# Exploring a minibinder interface with TIM22

The starting design is a 64-residue minibinder whose two helices lie against a helical, largely hydrophobic surface of TIM22, a mitochondrial inner membrane import translocase subunit, here from Coscinodiscophyceae.

Target sequence: MFKACTDCHQRQYDKLKAKCTAMSHEERLALAKRTNAAAMGMIVAGFGCFGGLVGGLWHQMGAGALGAGFGGACGLWFGSCGVFEEAKLILQFDKELTATAAEENEEAV

Starting binder sequence: SEEEKEFTRSLLDILEEMGELAAEKAKGSPVNLSFVEPAVAPGREALYANLEVLDLEDEAEAAS

The predicted pose of the binder on its target:
């Protein structure tokens, strides 16, 4: 991983943190659920591509068809992992921000 | 929710069964066999990632 990729990751992390800080608990939960649903859609589409790979093996289809099924499944499933990571970060930020708010309320008794 | 987690566990079972069927059919060709596990591995990882997020969602809902 080169420095440019690391800088891109850090910028996206900071943007997501700032966005989540401006949101309420309910808004963060709703965003995480939508993000998780998008990633699950990618998983389901990947099953379609993997089914194509399995079917291609069964019908002895050419390397192009097998490559498309393989590439589709791998791309969708690897890509979905990144989307799941985003959803996880949103929920982790929500947990931290909710805990911080609770501590401040106790002090303001 | 537990329902969503059960769905994901069902997909894991299906993935492993499809992987086994594909590997059995591909046994006669080392090239074809080399496609099966590299496709299954990221699918398995993605499904476990979904389970982890679902656990975090449940925790967040319980805290609200």

The binder's first helix sets L11, I14, L15 and M18 against target F47. Its second helix runs from target L57 and F70, past F50, I43 and F84, to a charged region where binder E52, E59 and E61 form salt bridges with target K88, K95 and K33.

All structures here are computed, and every verdict on whether binding rises, falls or holds comes from calculation rather than measurement. Each step is compared with the parent sequence, meaning the best design so far.

## Step 1: F35K

Binder F35, in the second helix, rests against target F70. Replacing it with lysine is predicted to be harmless. The lysine still meets F70, probably through the hydrocarbon part of its side chain, so an aromatic ring seems unnecessary here. With no gain, the parent sequence stays.

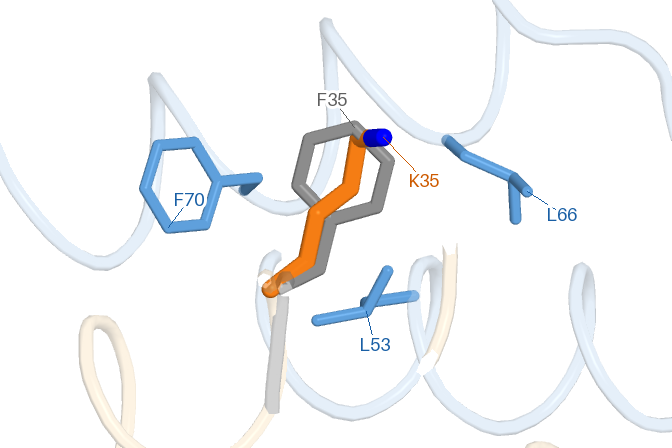
F35K beside target L53, L66 and F70, with the old side chain in gray, the new one in orange and target residues in blue. Only one of the repeated predictions is pictured each time, with dashes for its possible hydrogen bonds; the discussion ignores those that don't recur across predictions.

## Step 2: E45K

This substitution reverses the charge of binder E45, which touches target C81. Computed binding holds steady, and the substitution is not kept. Lysine makes the same contact, suggesting that charge matters little beside this cysteine.

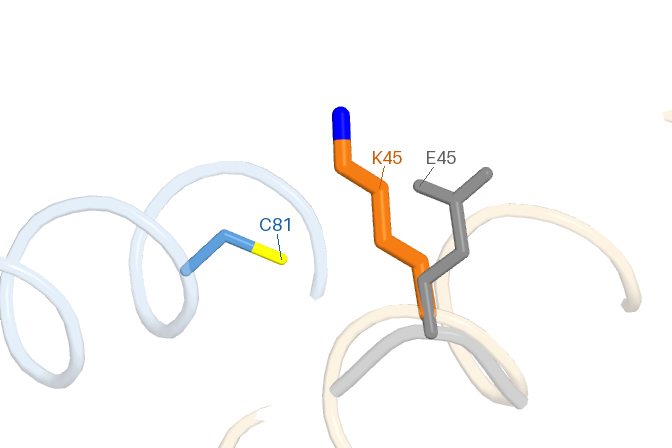
E45K with target C81.

## Step 3: L47E and L56Q

Two binder leucines become polar: L47, which lies against target I43 and F47, and L56, which meets target K88 and L91. Computed binding falls sharply, and the pair is discarded. The variant has no reliable bound structure from which to read contacts. Burying a charge beside I43 and F47 is a plausible cause, but L56Q may share the blame.

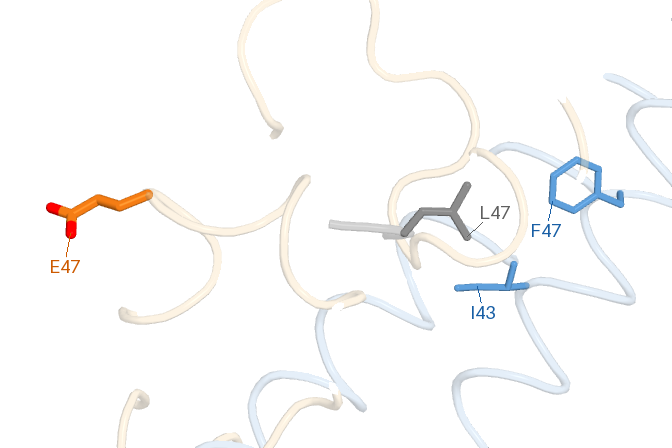
L47E near target I43 and F47, with the variant laid onto the earlier design's pose.

## Step 4: A49Q

Binder A49 offers a methyl group to target F84. Glutamine in its place leaves computed binding about level, so the parent sequence stands. The longer side chain also reaches target C81, and binder L21 picks up target W58. There appears to be room here, but little reward for filling it with glutamine.

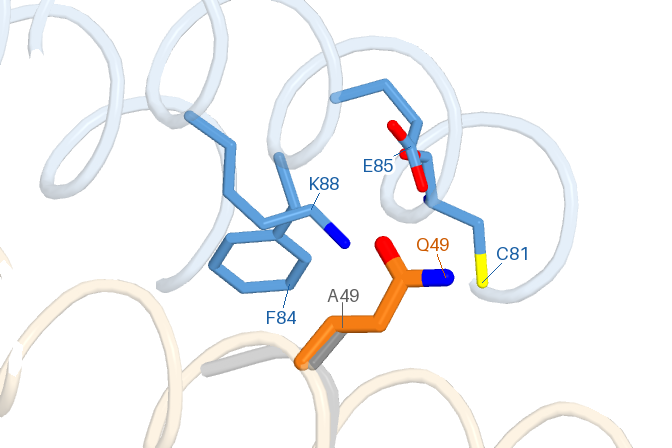
A49Q among target C81, F84, E85 and K88.

## Step 5: P42E and E57A

Binder P42 sits against target C74 and F78, while binder E57 touches target K33 and L91. The two substitutions together are predicted to be harmless, and neither is adopted. E42 lies against target W77 and F78, whereas A57 only grazes target L29 and L91. Added contacts elsewhere, including binder F7 with target M40, may offset what is lost.

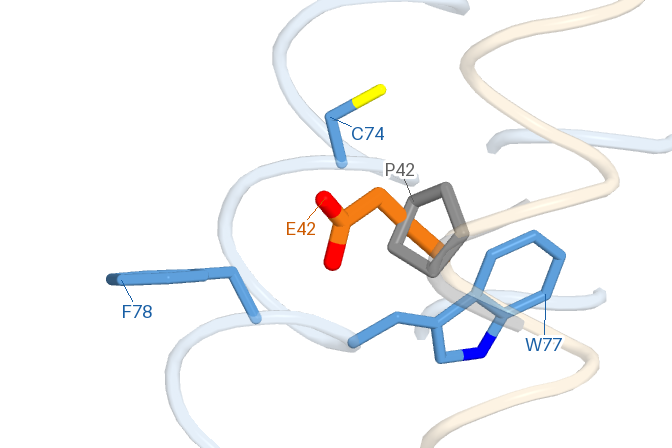
P42E beside target C74, W77 and F78.

## Step 6: A39G and V40A

Both binder residues touch target F50, and A39 also meets target F70. Trimming them is predicted to be very harmful, so both stay as they were. The complex can no longer be modelled with confidence. Lost hydrophobic surface against F50 could explain this, as could glycine's tendency to loosen a helix.

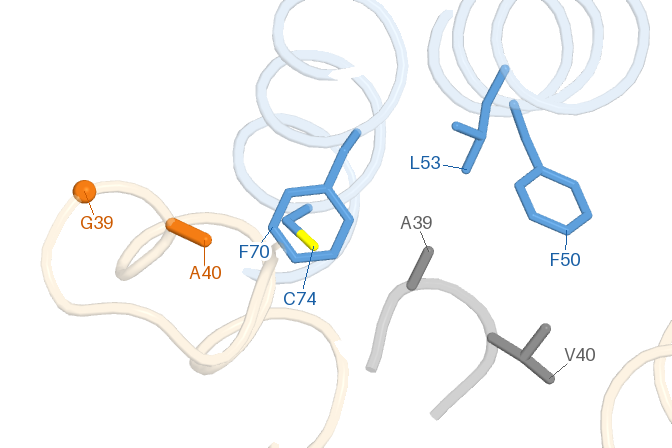
A39G and V40A near target F50, L53, F70 and C74, with the variant laid onto the earlier design's pose.

## Step 7: A46M and N50M

Binder A46 touches target I43. Binder N50 hydrogen-bonds to target N36 and leans on target M40 and F84. With methionine at both positions, computed binding goes down and the pair is rejected.

The new side chains reach widely, M46 adding target W77, C81 and F84. However, the hydrogen bond disappears, and binder V53 loses target F84 and A87. Crowding or the missing polar partner for N36 may outweigh the extra contact.

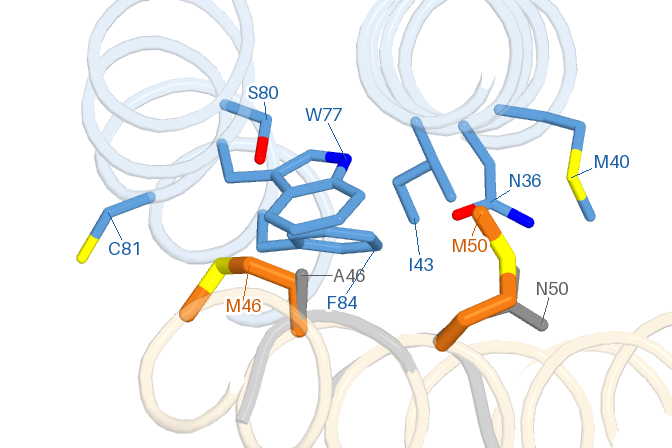
A46M and N50M among target N36, M40, I43, W77, S80, C81 and F84.

## Step 8: E45D and L56I

Binder E45, next to target C81, is shortened, and binder L56, against target K88 and L91, becomes its isomer. Computed binding is essentially unchanged, as is the parent sequence. D45 hardly reaches C81, I56 retains only L91, and the salt bridge from binder E59 to target K95 is lost. These contacts seem dispensable in this combination.

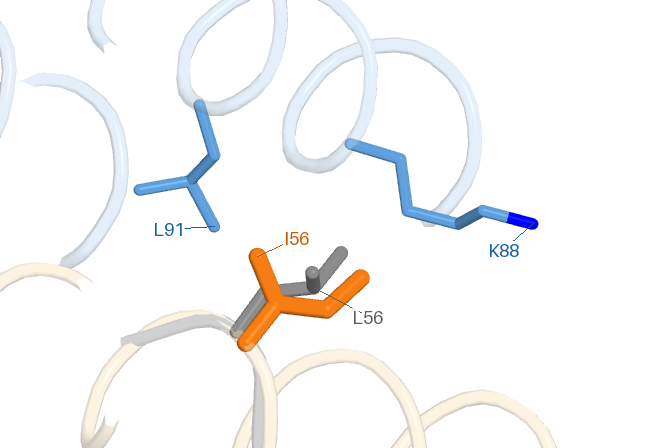
L56I beside target K88 and L91.

## Step 9: F35K and N50R

The lysine substitution at binder F35, beside target F70, returns with arginine at binder N50, which bonds to target N36 and touches M40 and F84. Computed binding goes up, and both enter the parent sequence.

K35 still meets F70, and R50 preserves the asparagine's contacts, hydrogen bond included. Binder F7 gains target M40, and binder L21 gains target V54 and W58. Since F35K alone was neutral, N50R is the likelier source of the gain. Arginine may suit this mixed site because its long stem can lie along nonpolar neighbors while its tip donates hydrogen bonds.

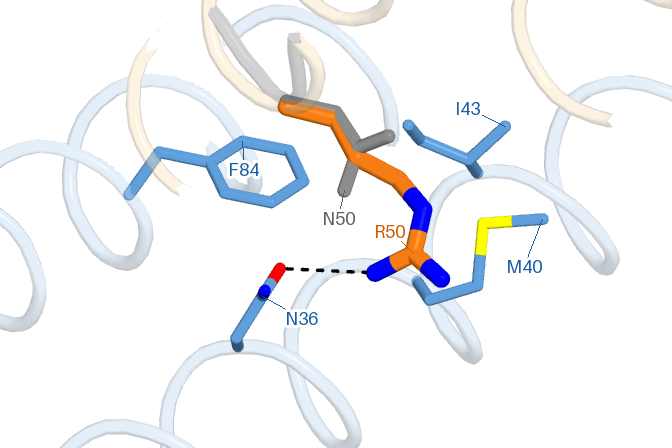
N50R with target N36, M40, I43 and F84.

## Step 10: A39M and L54Y

Binder A39 lies against target F50 and F70, while binder L54 only brushes target N36. Enlarging both sends computed binding steeply down, and the pair is dropped.

M39 adds target L53, and Y54 remains marginal. Despite some new contacts elsewhere, binder A26 and N32 lose target L57, and binder P38 loses target F70. Methionine may wedge this end of the interface apart, although the tyrosine's role is not separated out.

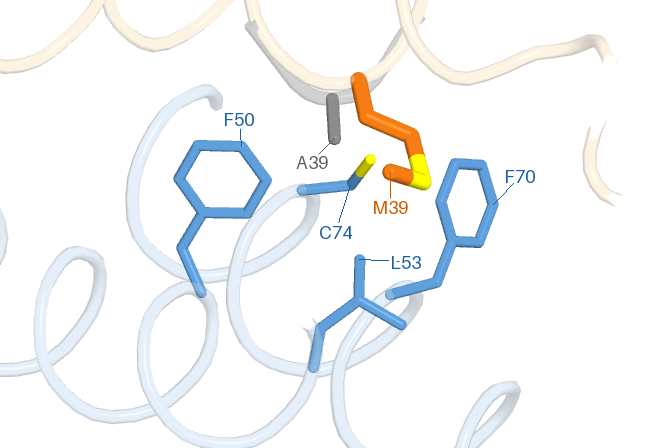
A39M among target F50, L53, F70 and C74.

## Step 11: P42F

In the current parent sequence, binder P42 touches target W77 and F78. Phenylalanine here is predicted to be helpful and is carried forward. Its ring lies against target C74 and F78, while binder A46 gains target W77 and binder R50 gains target I43. A larger hydrophobic side chain probably fits this aromatic patch better, and removing proline may also steady the helix.

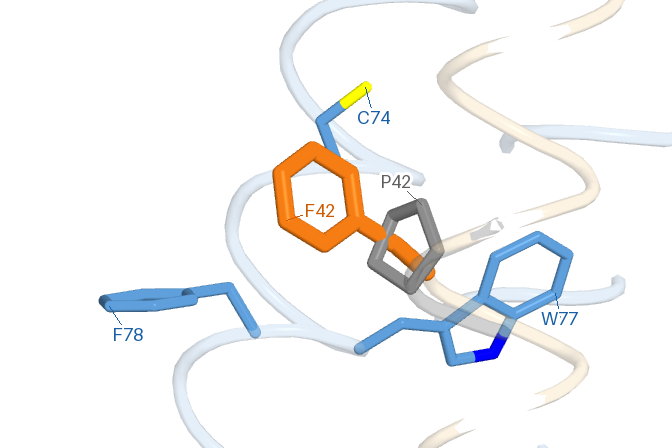
P42F beside target C74, W77 and F78.

## Step 12: E45Q

Binder E45 now makes only glancing contact with target C81. Removing its charge has no clear effect on computed binding, so glutamate stays. Q45 settles against C81, and binder E57 gains contact with target N36. As with lysine and aspartate, the target seems indifferent to which polar residue sits here.

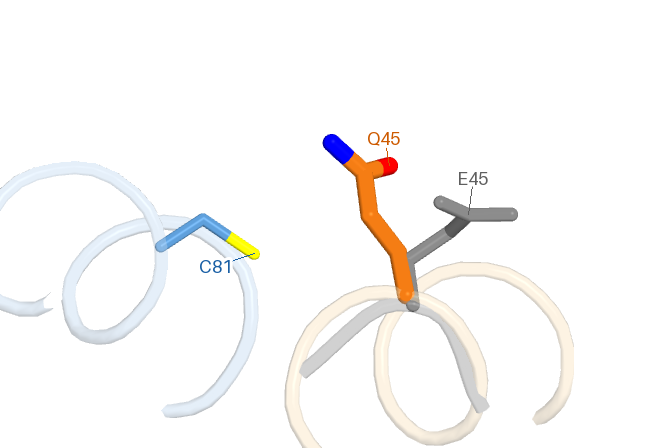
E45Q next to target C81.

## Step 13: F42M

Binder F42, against target C74 and F78, becomes methionine. The swap is predicted to be harmless, but without an advantage it is not retained. M42 touches target W77 and F78, suggesting that hydrophobic bulk matters more than the ring itself.

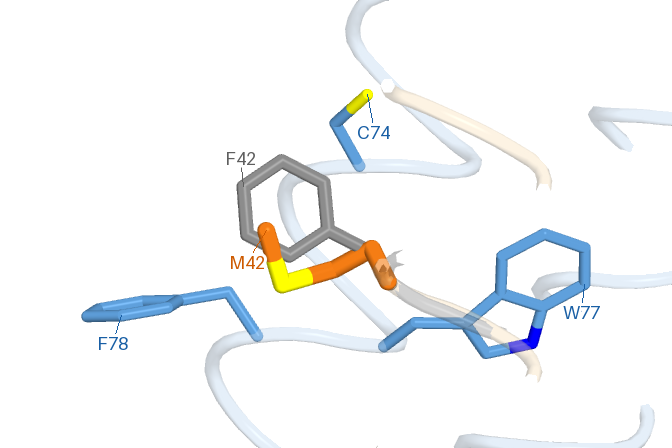
F42M with target C74, W77 and F78.

## Step 14: S34A and P38I

Binder S34 has no consistent target contact, and binder P38 rests on target F70. With both substitutions, computed binding rises, making this the new parent sequence.

A34 likewise has no lasting contact, I38 keeps F70, and binder A22 gains target V54. Isoleucine may cover F70 better, and both new residues favor a helix more than those they replace. Their individual shares are unknown.

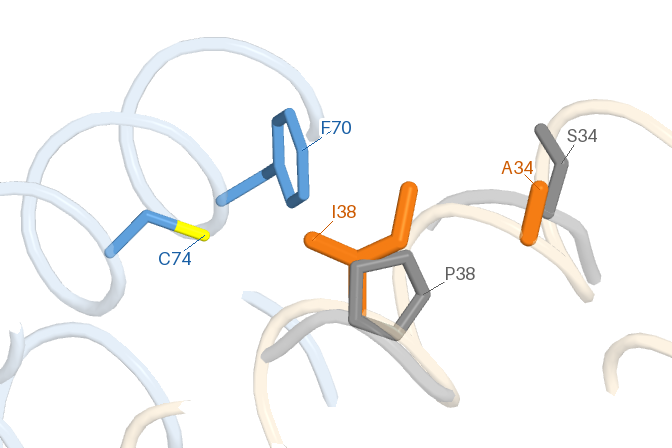
S34A and P38I, shown with target F70 and C74.

## Step 15: R50H and A60L

Binder R50 hydrogen-bonds to target N36 and touches M40, I43 and F84. Binder A60 skims target H25, L29, L91 and D94. This pair is predicted to be harmful and is set aside.

H50 keeps the hydrogen bond but misses I43, while L60 meets target L91 and K95. Binder E52 and L56 lose their packing against target K88. Histidine's shorter reach or leucine's added bulk could be responsible, and the hydrogen bond evidently does not guarantee a good result.

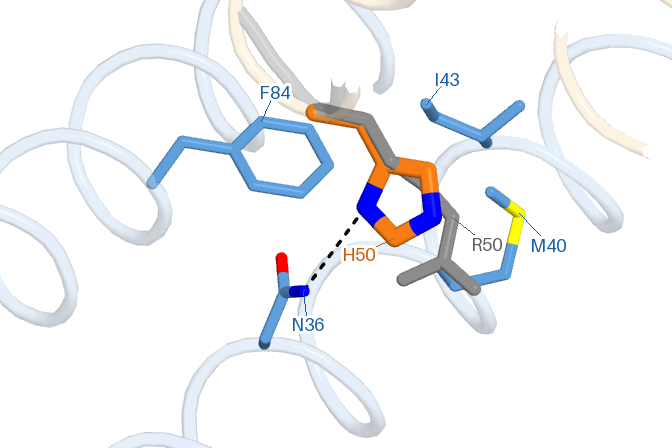
R50H among target N36, M40, I43 and F84.

## Step 16: V53T and E57Y

Binder V53 touches target N36, F84 and A87. Binder E57 lies against target K33 and hydrogen-bonds to N36. Computed binding goes down, so the parent sequence stands.

T53 trades A87 for target K88. Y57 meets target L29, K33 and L91 but lacks the hydrogen bond, and binder E61 loses its salt bridge to K33. A hydroxyl beside F84 may be unfavorable, or tyrosine may disturb the polar network.

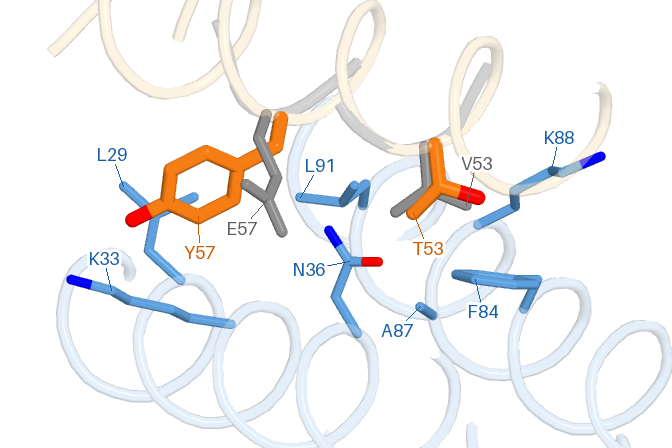
V53T and E57Y with target L29, K33, N36, F84, A87, K88 and L91.

## Step 17: A39N

Binder A39, now touching just target F50, becomes asparagine. Computed binding barely moves, and alanine is kept. N39 contacts target F50 and F70 and hydrogen-bonds to the F70 backbone, which may repay the cost of placing a polar group among aromatic rings.

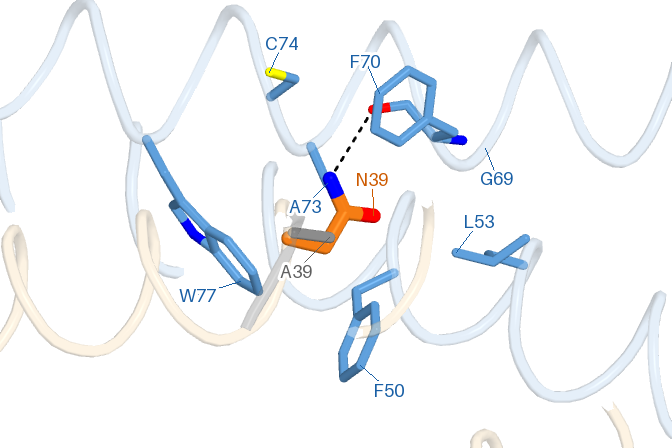
A39N among target F50, L53, G69, F70, A73, C74 and W77.

## The resulting design

The best design comes from step 14 and carries S34A, F35K, P38I, P42F and N50R. Its predicted binding is far better than the starting design's, and its interface is modelled with confidence.

Final binder sequence: SEEEKEFTRSLLDILEEMGELAAEKAKGSPVNLAKVEIAVAFGREALYARLEVLDLEDEAEAAS

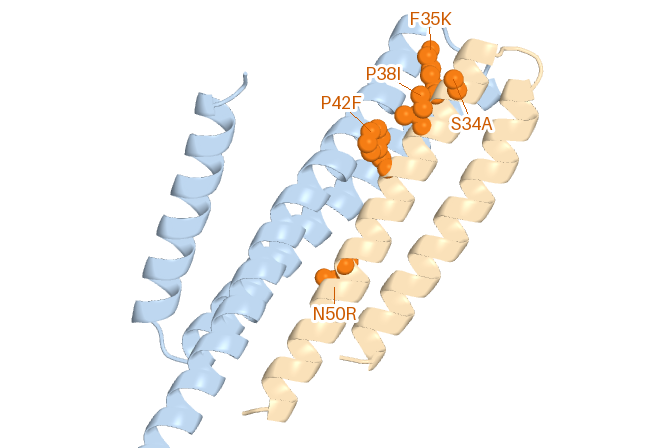
The whole final complex, with the target pale blue, the binder pale orange and side chains that differ from the start as orange spheres.

## What this target wants from a binder

The predictions favor a hydrophobic core, with binder L11, L15, M18, A39, V40 and L47 covering target I43, F47 and F50. Beside it, they favor phenylalanine or methionine at binder position 42, against target F78, and isoleucine at 38, against target F70, together with alanine at 34. At binder position 50, arginine does best, bonding to target N36 while lying along M40, I43 and F84. Binder V53 and E57 complete that region in the best design.

Binder positions 35, 45 and 49 tolerate polar side chains, and 39 accepts asparagine. The changes to avoid were all tested in pairs: making leucines 47 and 56 polar, shrinking 39 and 40, or placing bulky residues at 39 and 54 costs the most computed binding. Methionines at 46 and 50, R50H with A60L, and V53T with E57Y are also disfavored. Added contacts alone do not reliably improve the prediction, particularly when neighboring ones are lost.